The target is an ASCH domain-containing protein from Prolixibacteraceae.

Target sequence: MKQQQFIQCPECGKPMIADFIPNSGKLKNVSTIADTTVYFKCGSCGAGGMTMEQNEIDEMKPIPALSIRQPWAWLITNGYKNIENRNTLKNFRGLFLIHASCKTDFKAFHDHIVKVGKEAPIIWFDRFPENIETGGIIGYATITDCVQKSDSPWFVGPNGFVIEKPHPLPFTPCKGALGFFQPKIFTK

Starting minibinder: MRPSRRIRIFEKILDKALEKAGEISDEKMQEYIRELIDEDAPDFSPDLKEALFIVLWASYLAEVNQ

This is the structural model for those sequences.
Amino acid sequence: MKQQQFIQCPECGKPMIADFIPNSGKLKNVSTIADTTVYFKCGSCGAGGMTMEQNEIDEMKPIPALSIRQPWAWLITNGYKNIENRNTLKNFRGLFLIHASCKTDFKAFHDHIVKVGKEAPIIWFDRFPENIETGGIIGYATITDCVQKSDSPWFVGPNGFVIEKPHPLPFTPCKGALGFFQPKIFTK
Amino acid sequence: MRPSRRIRIFEKILDKALEKAGEISDEKMQEYIRELIDEDAPDFSPDLKEALFIVLWASYLAEVNQ
């Protein structure tokens, strides 16, 4: 059974999908050989490779995901929304994947846009997708801070992740989870 | 500067809604805006129609409530 994970490309640092394929059959008893072969090819810079070496696999940098309801996830991924509101204060900083939850939140989105009125720019409407994607990875960004106050019209609080450098990715269906999680995709 | 088709539809419907401001209830206005969306943007998907409704309703309220 093949498992896919998002890792940072060792050459360019951008997210890429790597294939984790169990080793089977008779392997030599070499302690440095993992029980999994990892294959990758970066869609951003073209770097490719494979390894069965345990130390090389251990040095890979998996990218955590955060599940966010639509249409909020789309707004973040496309640079219209720079705050992700949270009830708890978190230490996480760095690169993360944006997972669009299976649940949508159009009612709360409506209420928020009405509440902030002229302070929320409506320029996002011109590029809003015909069919909004749910239940998978839609992009990535970087969390640079977690604040308890912000002038952003998107800040509700009590805490907010400050989000920078968003970038869309091709849609990858996968299950979400609460909090930060490692997205894993199982294929045959 | 030429606004996109989406922005032109938004502006047209908002103008029509504002012409009736004060003449009908908020509930009736929301129904009217949704009817205008279906008339002027029949090709929009349900997700896009809902996004259009949201920006229209927020803009309408901002105009009438100053």
């Amino acid at each position: 059974m093949k498992q896919q994970q998002f890792i940072q490309c060792p050459e360019c640092g951008k997210p890429m999908i790597a294939d984790f394929i169990p080793n089977s059959g008779k392997l030599k008893n070499v302690s440095t050989i993992a029980d999994t072969t990892v294959y990758f090819k970066c869609g951003s810079c073209g770097a490719g490779g494979m390894t069965m070496e345990q130390n090389e696999i251990d040095e890979m940098k998996p990218i955590p995901a955060l599940s966010i309801r639509q249409p909020w996830a789309w707004l973040i991924t496309n640079g219209y929304k720079n705050i992700e509101n949270r009830n708890t204060l978190k230490n996480f900083r760095g690169l993360f994947l944006i997972h669009a939850s299976c649940k949508t939140d159009f009612k709360a989105f409506h209420d928020h846009i009405v509440k902030v009125g002229k302070e929320a720019p409506i320029i996002w409407f011109d590029r809003f997708p015909e069919n909004i994607e749910t239940g998978g990875i839609i992009g990535y960004a970087t969390i640079t801070d977690c604040v308890q106050k912000s002038d952003s019209p998107w800040f509700v609080g009590p805490n907010g992740f400050v989000i920078e450098k968003p970038h869309p990715l091709p849609f990858t269906p996968c299950k979400g989870a609460l909090g930060f999680f490692q997205p894993k995709i199982f294929t045959k | 500067m030429r606004p996109s088709r989406r922005i032109r539809i938004f502006e047209k419907i908002l103008d029509k809604a504002l012409e009736k401001a004060g003449e009908i209830s908020d509930e009736k206005m929301q129904e009217y805006i949704r009817e205008l969306i279906d008339e002027d943007a029949p090709d929009f998907s349900p997700d896009l129609k809902e996004a259009l409704f949201i920006v229209l309703w927020a803009s309408y309220l901002a105009e009438v409530n100053q």

Every structure and binding outcome here is a computed prediction, not a measurement.

Problem: In binder helix 3, Leu48 and Leu52 touch target Phe125, Glu50 touches Phe106, and Phe53 touches His110. What do L48I, E50Y, L52R and F53M do?

Solution: The modelled interaction gets much weaker, so the starting design remains the template. No reliable complex emerges, perhaps partly because charged Arg52 suits an aromatic neighbour poorly.

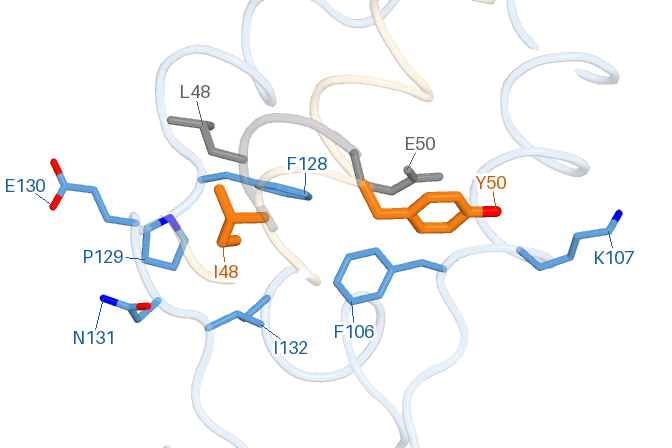
L48I and E50Y near target Phe106 and Phe128, with old side chains gray, new ones orange and target residues blue. Dashes in these pictures mark polar contacts in a single prediction; the description keeps to bonds found in a majority of the models.

Problem: Binder loop residue Ser45 hydrogen-bonds to target Glu130, Ala51 and Leu52 meet Phe125, and Ile54 meets Phe109, His110 and Ile113. How do S45T, A51S, L52I and I54V fare?

Solution: Predicted binding is far weaker. These positions keep their packing partners, but Thr45 retains only part of the hydrogen bonding. Polar serine among aromatic rings may also be costly.

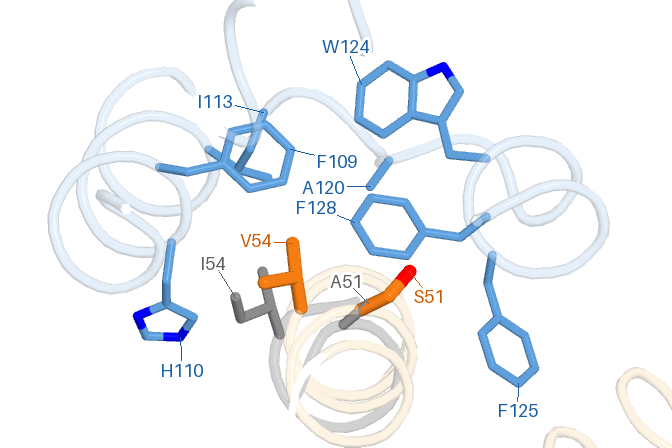
I54V and A51S beside target Phe109, Ile113 and Phe125.

Problem: In binder helix 1, Arg6 hydrogen-bonds to the target backbone and forms a salt bridge with Glu130, while Ile7 touches Asp126. What follows from R6N and I7V?

Solution: The modelled interaction gets stronger, and this mutant becomes the template. Asn6 bonds to the backbone of target Phe125 and Phe128 without the salt bridge, and Val7 still touches Asp126. Some contacts disappear, but binder Asp47 and Ala51 gain Phe106 and Trp124 respectively, suggesting that shorter side chains let helix 3 settle differently.

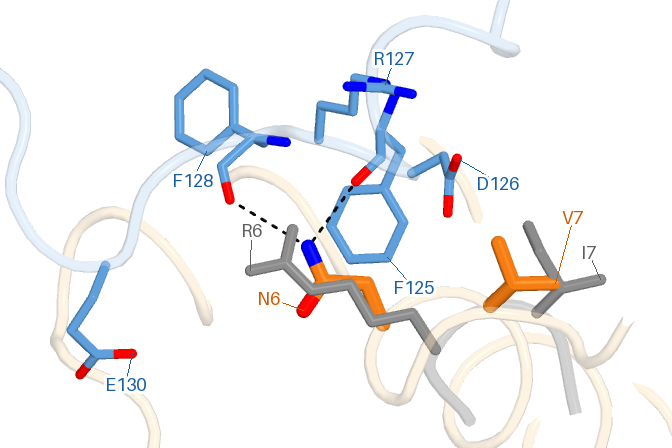
R6N and I7V near target Phe125, Asp126 and Phe128.

Problem: Binder loop residue Ser4 hydrogen-bonds to target Asp126, Leu48 meets Phe125 and Phe128, Phe53 meets His110, and Leu61 grazes Val114. What happens with S4A, L48I, F53M and L61A?

Solution: The computed interaction weakens sharply, leaving the binder's placement uncertain. Alanine lacks serine's bonding hydroxyl, though any of the changes could be responsible.

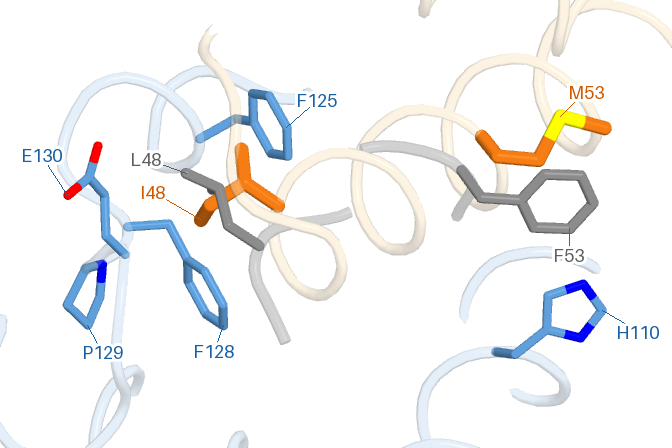
L48I and F53M with target His110, Phe125 and Phe128.

Problem: Binder loop residue Phe44 brushes target Glu130, and Leu52 rests against Phe125. What is the effect of F44Q and L52I?

Solution: Much weaker binding is predicted, with no dependable pose. Isoleucine branches nearer the backbone and may fit the helix poorly, or Phe44 may support the binder's fold.

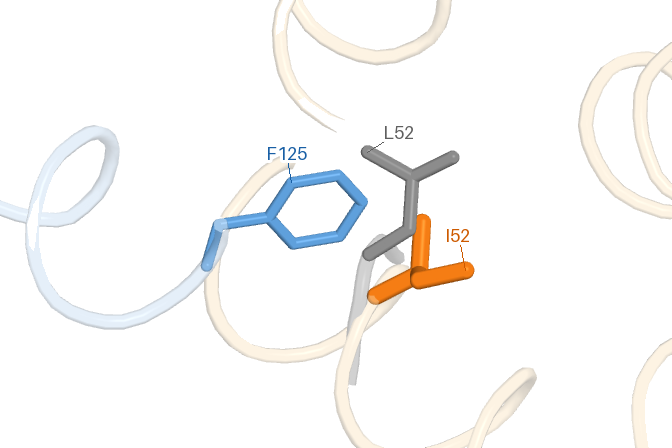
L52I beside target Phe125.

Problem: Binder Ser4 bonds to target Asp126, Ala51 nestles against Trp124, Phe125 and Phe128, Ile54 meets Phe109, and Ser59 skims Ile122. What do S4Y, A51Y, I54N and S59W bring?

Solution: The modelled interaction becomes far weaker, and no trustworthy arrangement appears. Tyr51 plausibly crowds the aromatic cluster, while Asn54 offers a polar group to a greasy surface.

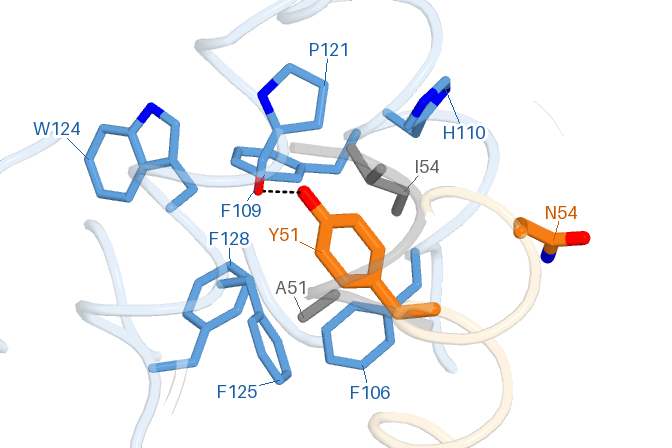
A51Y and I54N near target Phe109, Trp124 and Phe125.

Problem: Binder Phe10, in helix 1, touches target Phe125, Ser45 bonds to Glu130, Ile54 meets Ile113, and Ala62 meets Lys118. How does the mutant with F10L, S45A, I54V and A62F compare?

Solution: Its predicted interaction is much weaker. Ala45 loses the side-chain hydrogen bond, and binder Ala58 leaves target Ile113. Replacing Ser45 and Ile54 together has again proved costly, although their roles remain entangled.

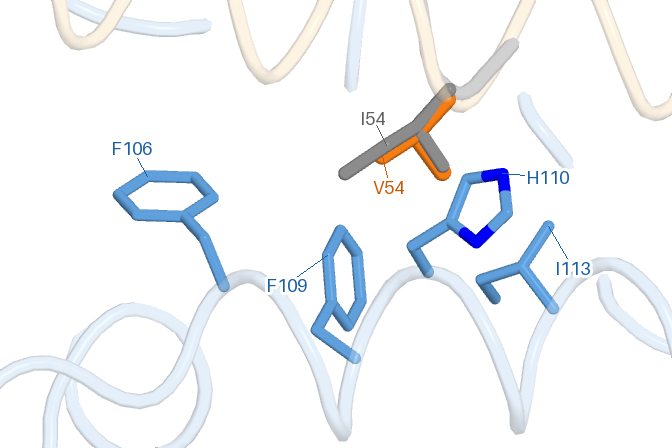
I54V beside target Phe109, His110 and Ile113.

Problem: Binder Ser4 bonds to target Asp126 and Phe53 meets His110, while Phe44 lightly touches Glu130 and Trp57 grazes His110. What about S4V, F44M, F53L and W57L?

Solution: Computed binding weakens greatly, without a credible pose. Removing the hydroxyl and several aromatic rings may cost both hydrogen bonding and packing.

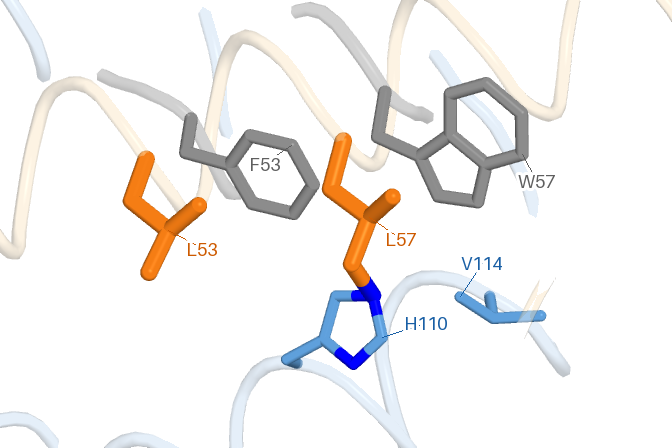
W57L and F53L near target His110 and Val114.

Problem: Val55, in binder helix 3, contacts target Ile122, Trp124 and Phe125. What does V55A do alone?

Solution: It strengthens the modelled interaction and joins the template. Ala55 keeps Trp124 and Phe125, while binder Val7 and Phe10 take over contact with Ile122. Small, helix-friendly alanine probably lets helix 1 approach the target.

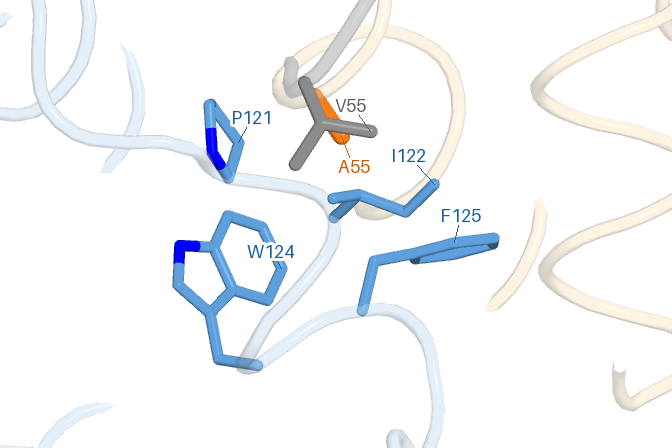
V55A with target Ile122, Trp124 and Phe125.

Problem: Binder loop residue Asp43 skims target Glu130, Glu50 meets Phe106, Leu52 meets Phe125, and Ala58 meets Ile113 and Val114. What results from D43W, E50K, L52K and A58G?

Solution: The predicted interaction gets far weaker, and the binder cannot be placed reliably. Lysine may be a poor substitute for leucine's packing, and glycine may loosen helix 3.

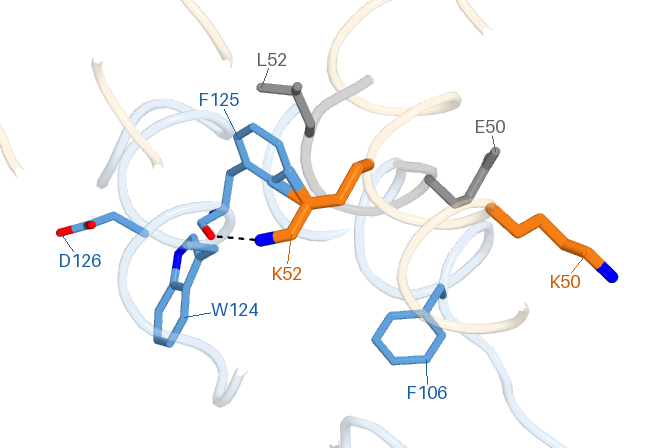
L52K and E50K near target Phe106 and Phe125.

Problem: Binder Asn6 bonds to the target backbone, and Ile54 lies against target Phe109, His110 and Ile113. How do N6Y and I54L affect things?

Solution: Modelled binding is much weaker. The pose shifts, Tyr6 touches Phe125 without the backbone bonds, and Leu54 meets Lys107 and His110. Both polarity at position 6 and shape at 54 may matter.

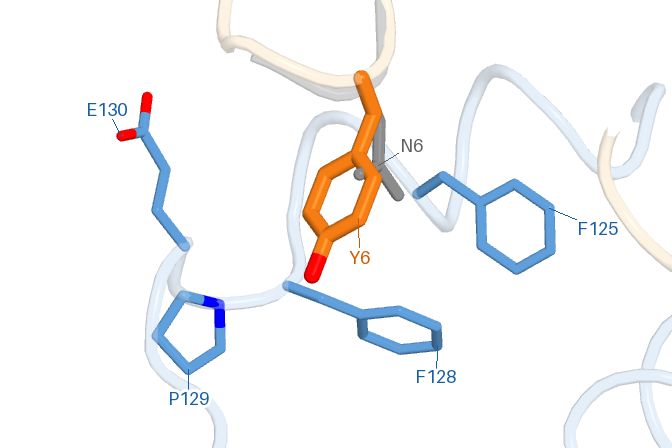
N6Y near target Phe125 and Phe128, with the old binder laid onto the new pose.

Problem: Binder Asp15, in helix 1, has no steady target partner, while Phe44, Trp57 and Ser59 only brush target Glu130, His110 and Pro121 respectively. What comes of D15S, F44R, W57H and S59T?

Solution: A stronger interaction is predicted, making this mutant the template. Arg44 forms a salt bridge with Glu130, His57 hydrogen-bonds to His110, and binder Ile54 and Leu61 gain packing. The new polar pairings are the likeliest explanation, though no change is tested alone.

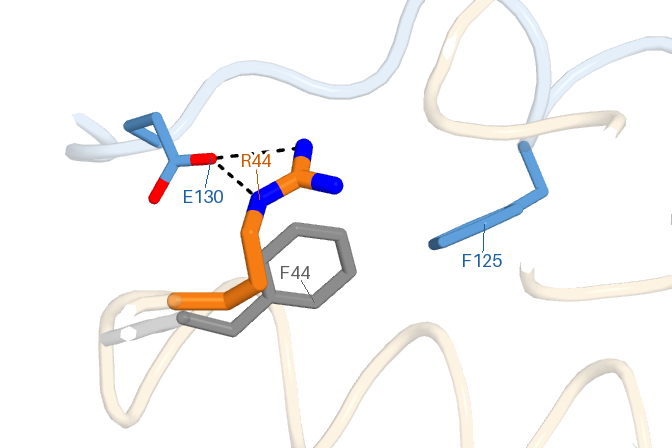
F44R beside target Phe125 and Glu130.

Problem: Binder Leu52 covers target Phe125, and Phe53 leans on His110. Where do L52Q and F53G lead?

Solution: They lead to a far weaker modelled interaction, with no convincing complex. Lost hydrophobic surface and a more flexible helix are plausible causes.

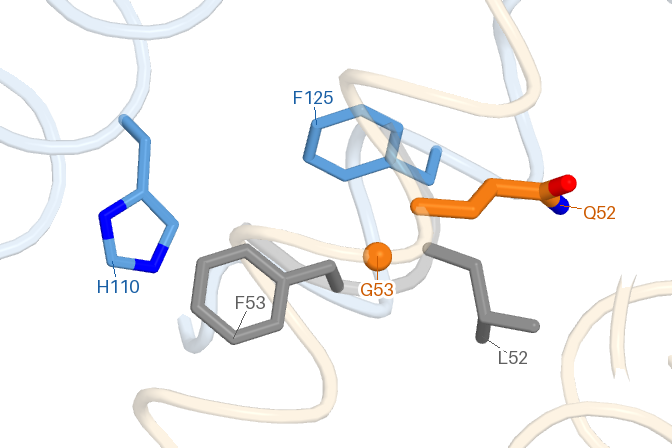
L52Q and F53G with target His110 and Phe125.

Problem: Binder Phe10 touches target Ile122 and Phe125, and Leu61, in helix 3, touches Val114. How do F10I and L61F perform?

Solution: The computed interaction gets weaker. Both positions keep their partners, but binder Asn6 loses its bond to target Phe128, and Arg44 its packing against Glu130. The altered shapes may subtly reseat the binder.

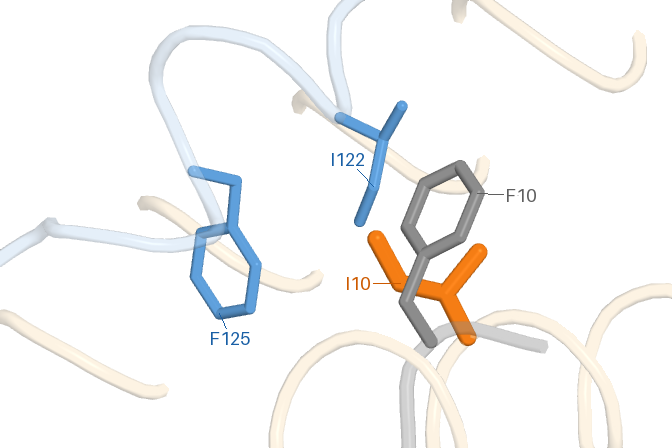
F10I beside target Ile122 and Phe125.

Problem: Binder Gln30, in helix 2, grazes target His110. In helix 3, Asp47 meets target Phe106 and Ile132, Leu48 meets Phe125, Phe128 and Glu130, and Ala62 skims Gly117. What do Q30Y, D47E, L48M and A62E do?

Solution: The modelled interaction is essentially unchanged, and the template stays. Glu47 and Met48 keep the same partners, probably because their chemistry is conserved, and the other changes are peripheral.

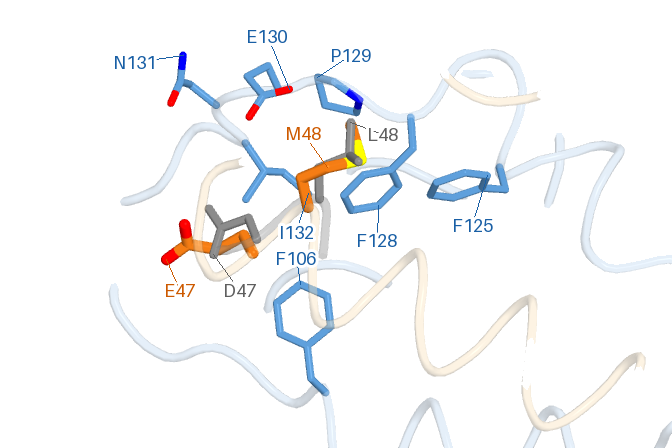
L48M and D47E near target Phe106, Phe128 and Ile132.

The best design carries R6N, I7V, D15S, F44R, V55A, W57H and S59T, and its predicted interaction is far stronger than the starting design's.

Final sequence: MRPSRNVRIFEKILSKALEKAGEISDEKMQEYIRELIDEDAPDRSPDLKEALFIALHATYLAEVNQ

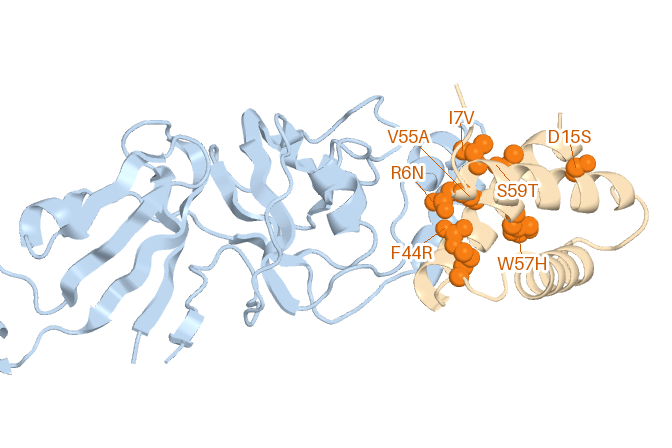
The final complex, with the target pale blue, the binder pale orange and side chains that differ from the start as orange spheres.

The predictions favor a largely hydrophobic helix 3 against target Phe109, Ile113, Trp124, Phe125 and Phe128. On the binder, that means small alanines at 51, 55 and 58, leucine or methionine at 48, and the larger Leu52, Phe53 and Ile54, supported by Phe10 from helix 1. Around this core they favor polar partners: Ser4 for target Asp126, Asn6 for the nearby target backbone, Arg44 and Ser45 for Glu130, and His57 for His110.

They disfavor mutants with bulk at 51, polar or charged residues at 52, tyrosine at 6 or glycine in helix 3, and even conservative replacements of Leu52 and Ile54 warrant caution. Only Ala55 is tested in isolation, so the other preferences are inferred from combined changes.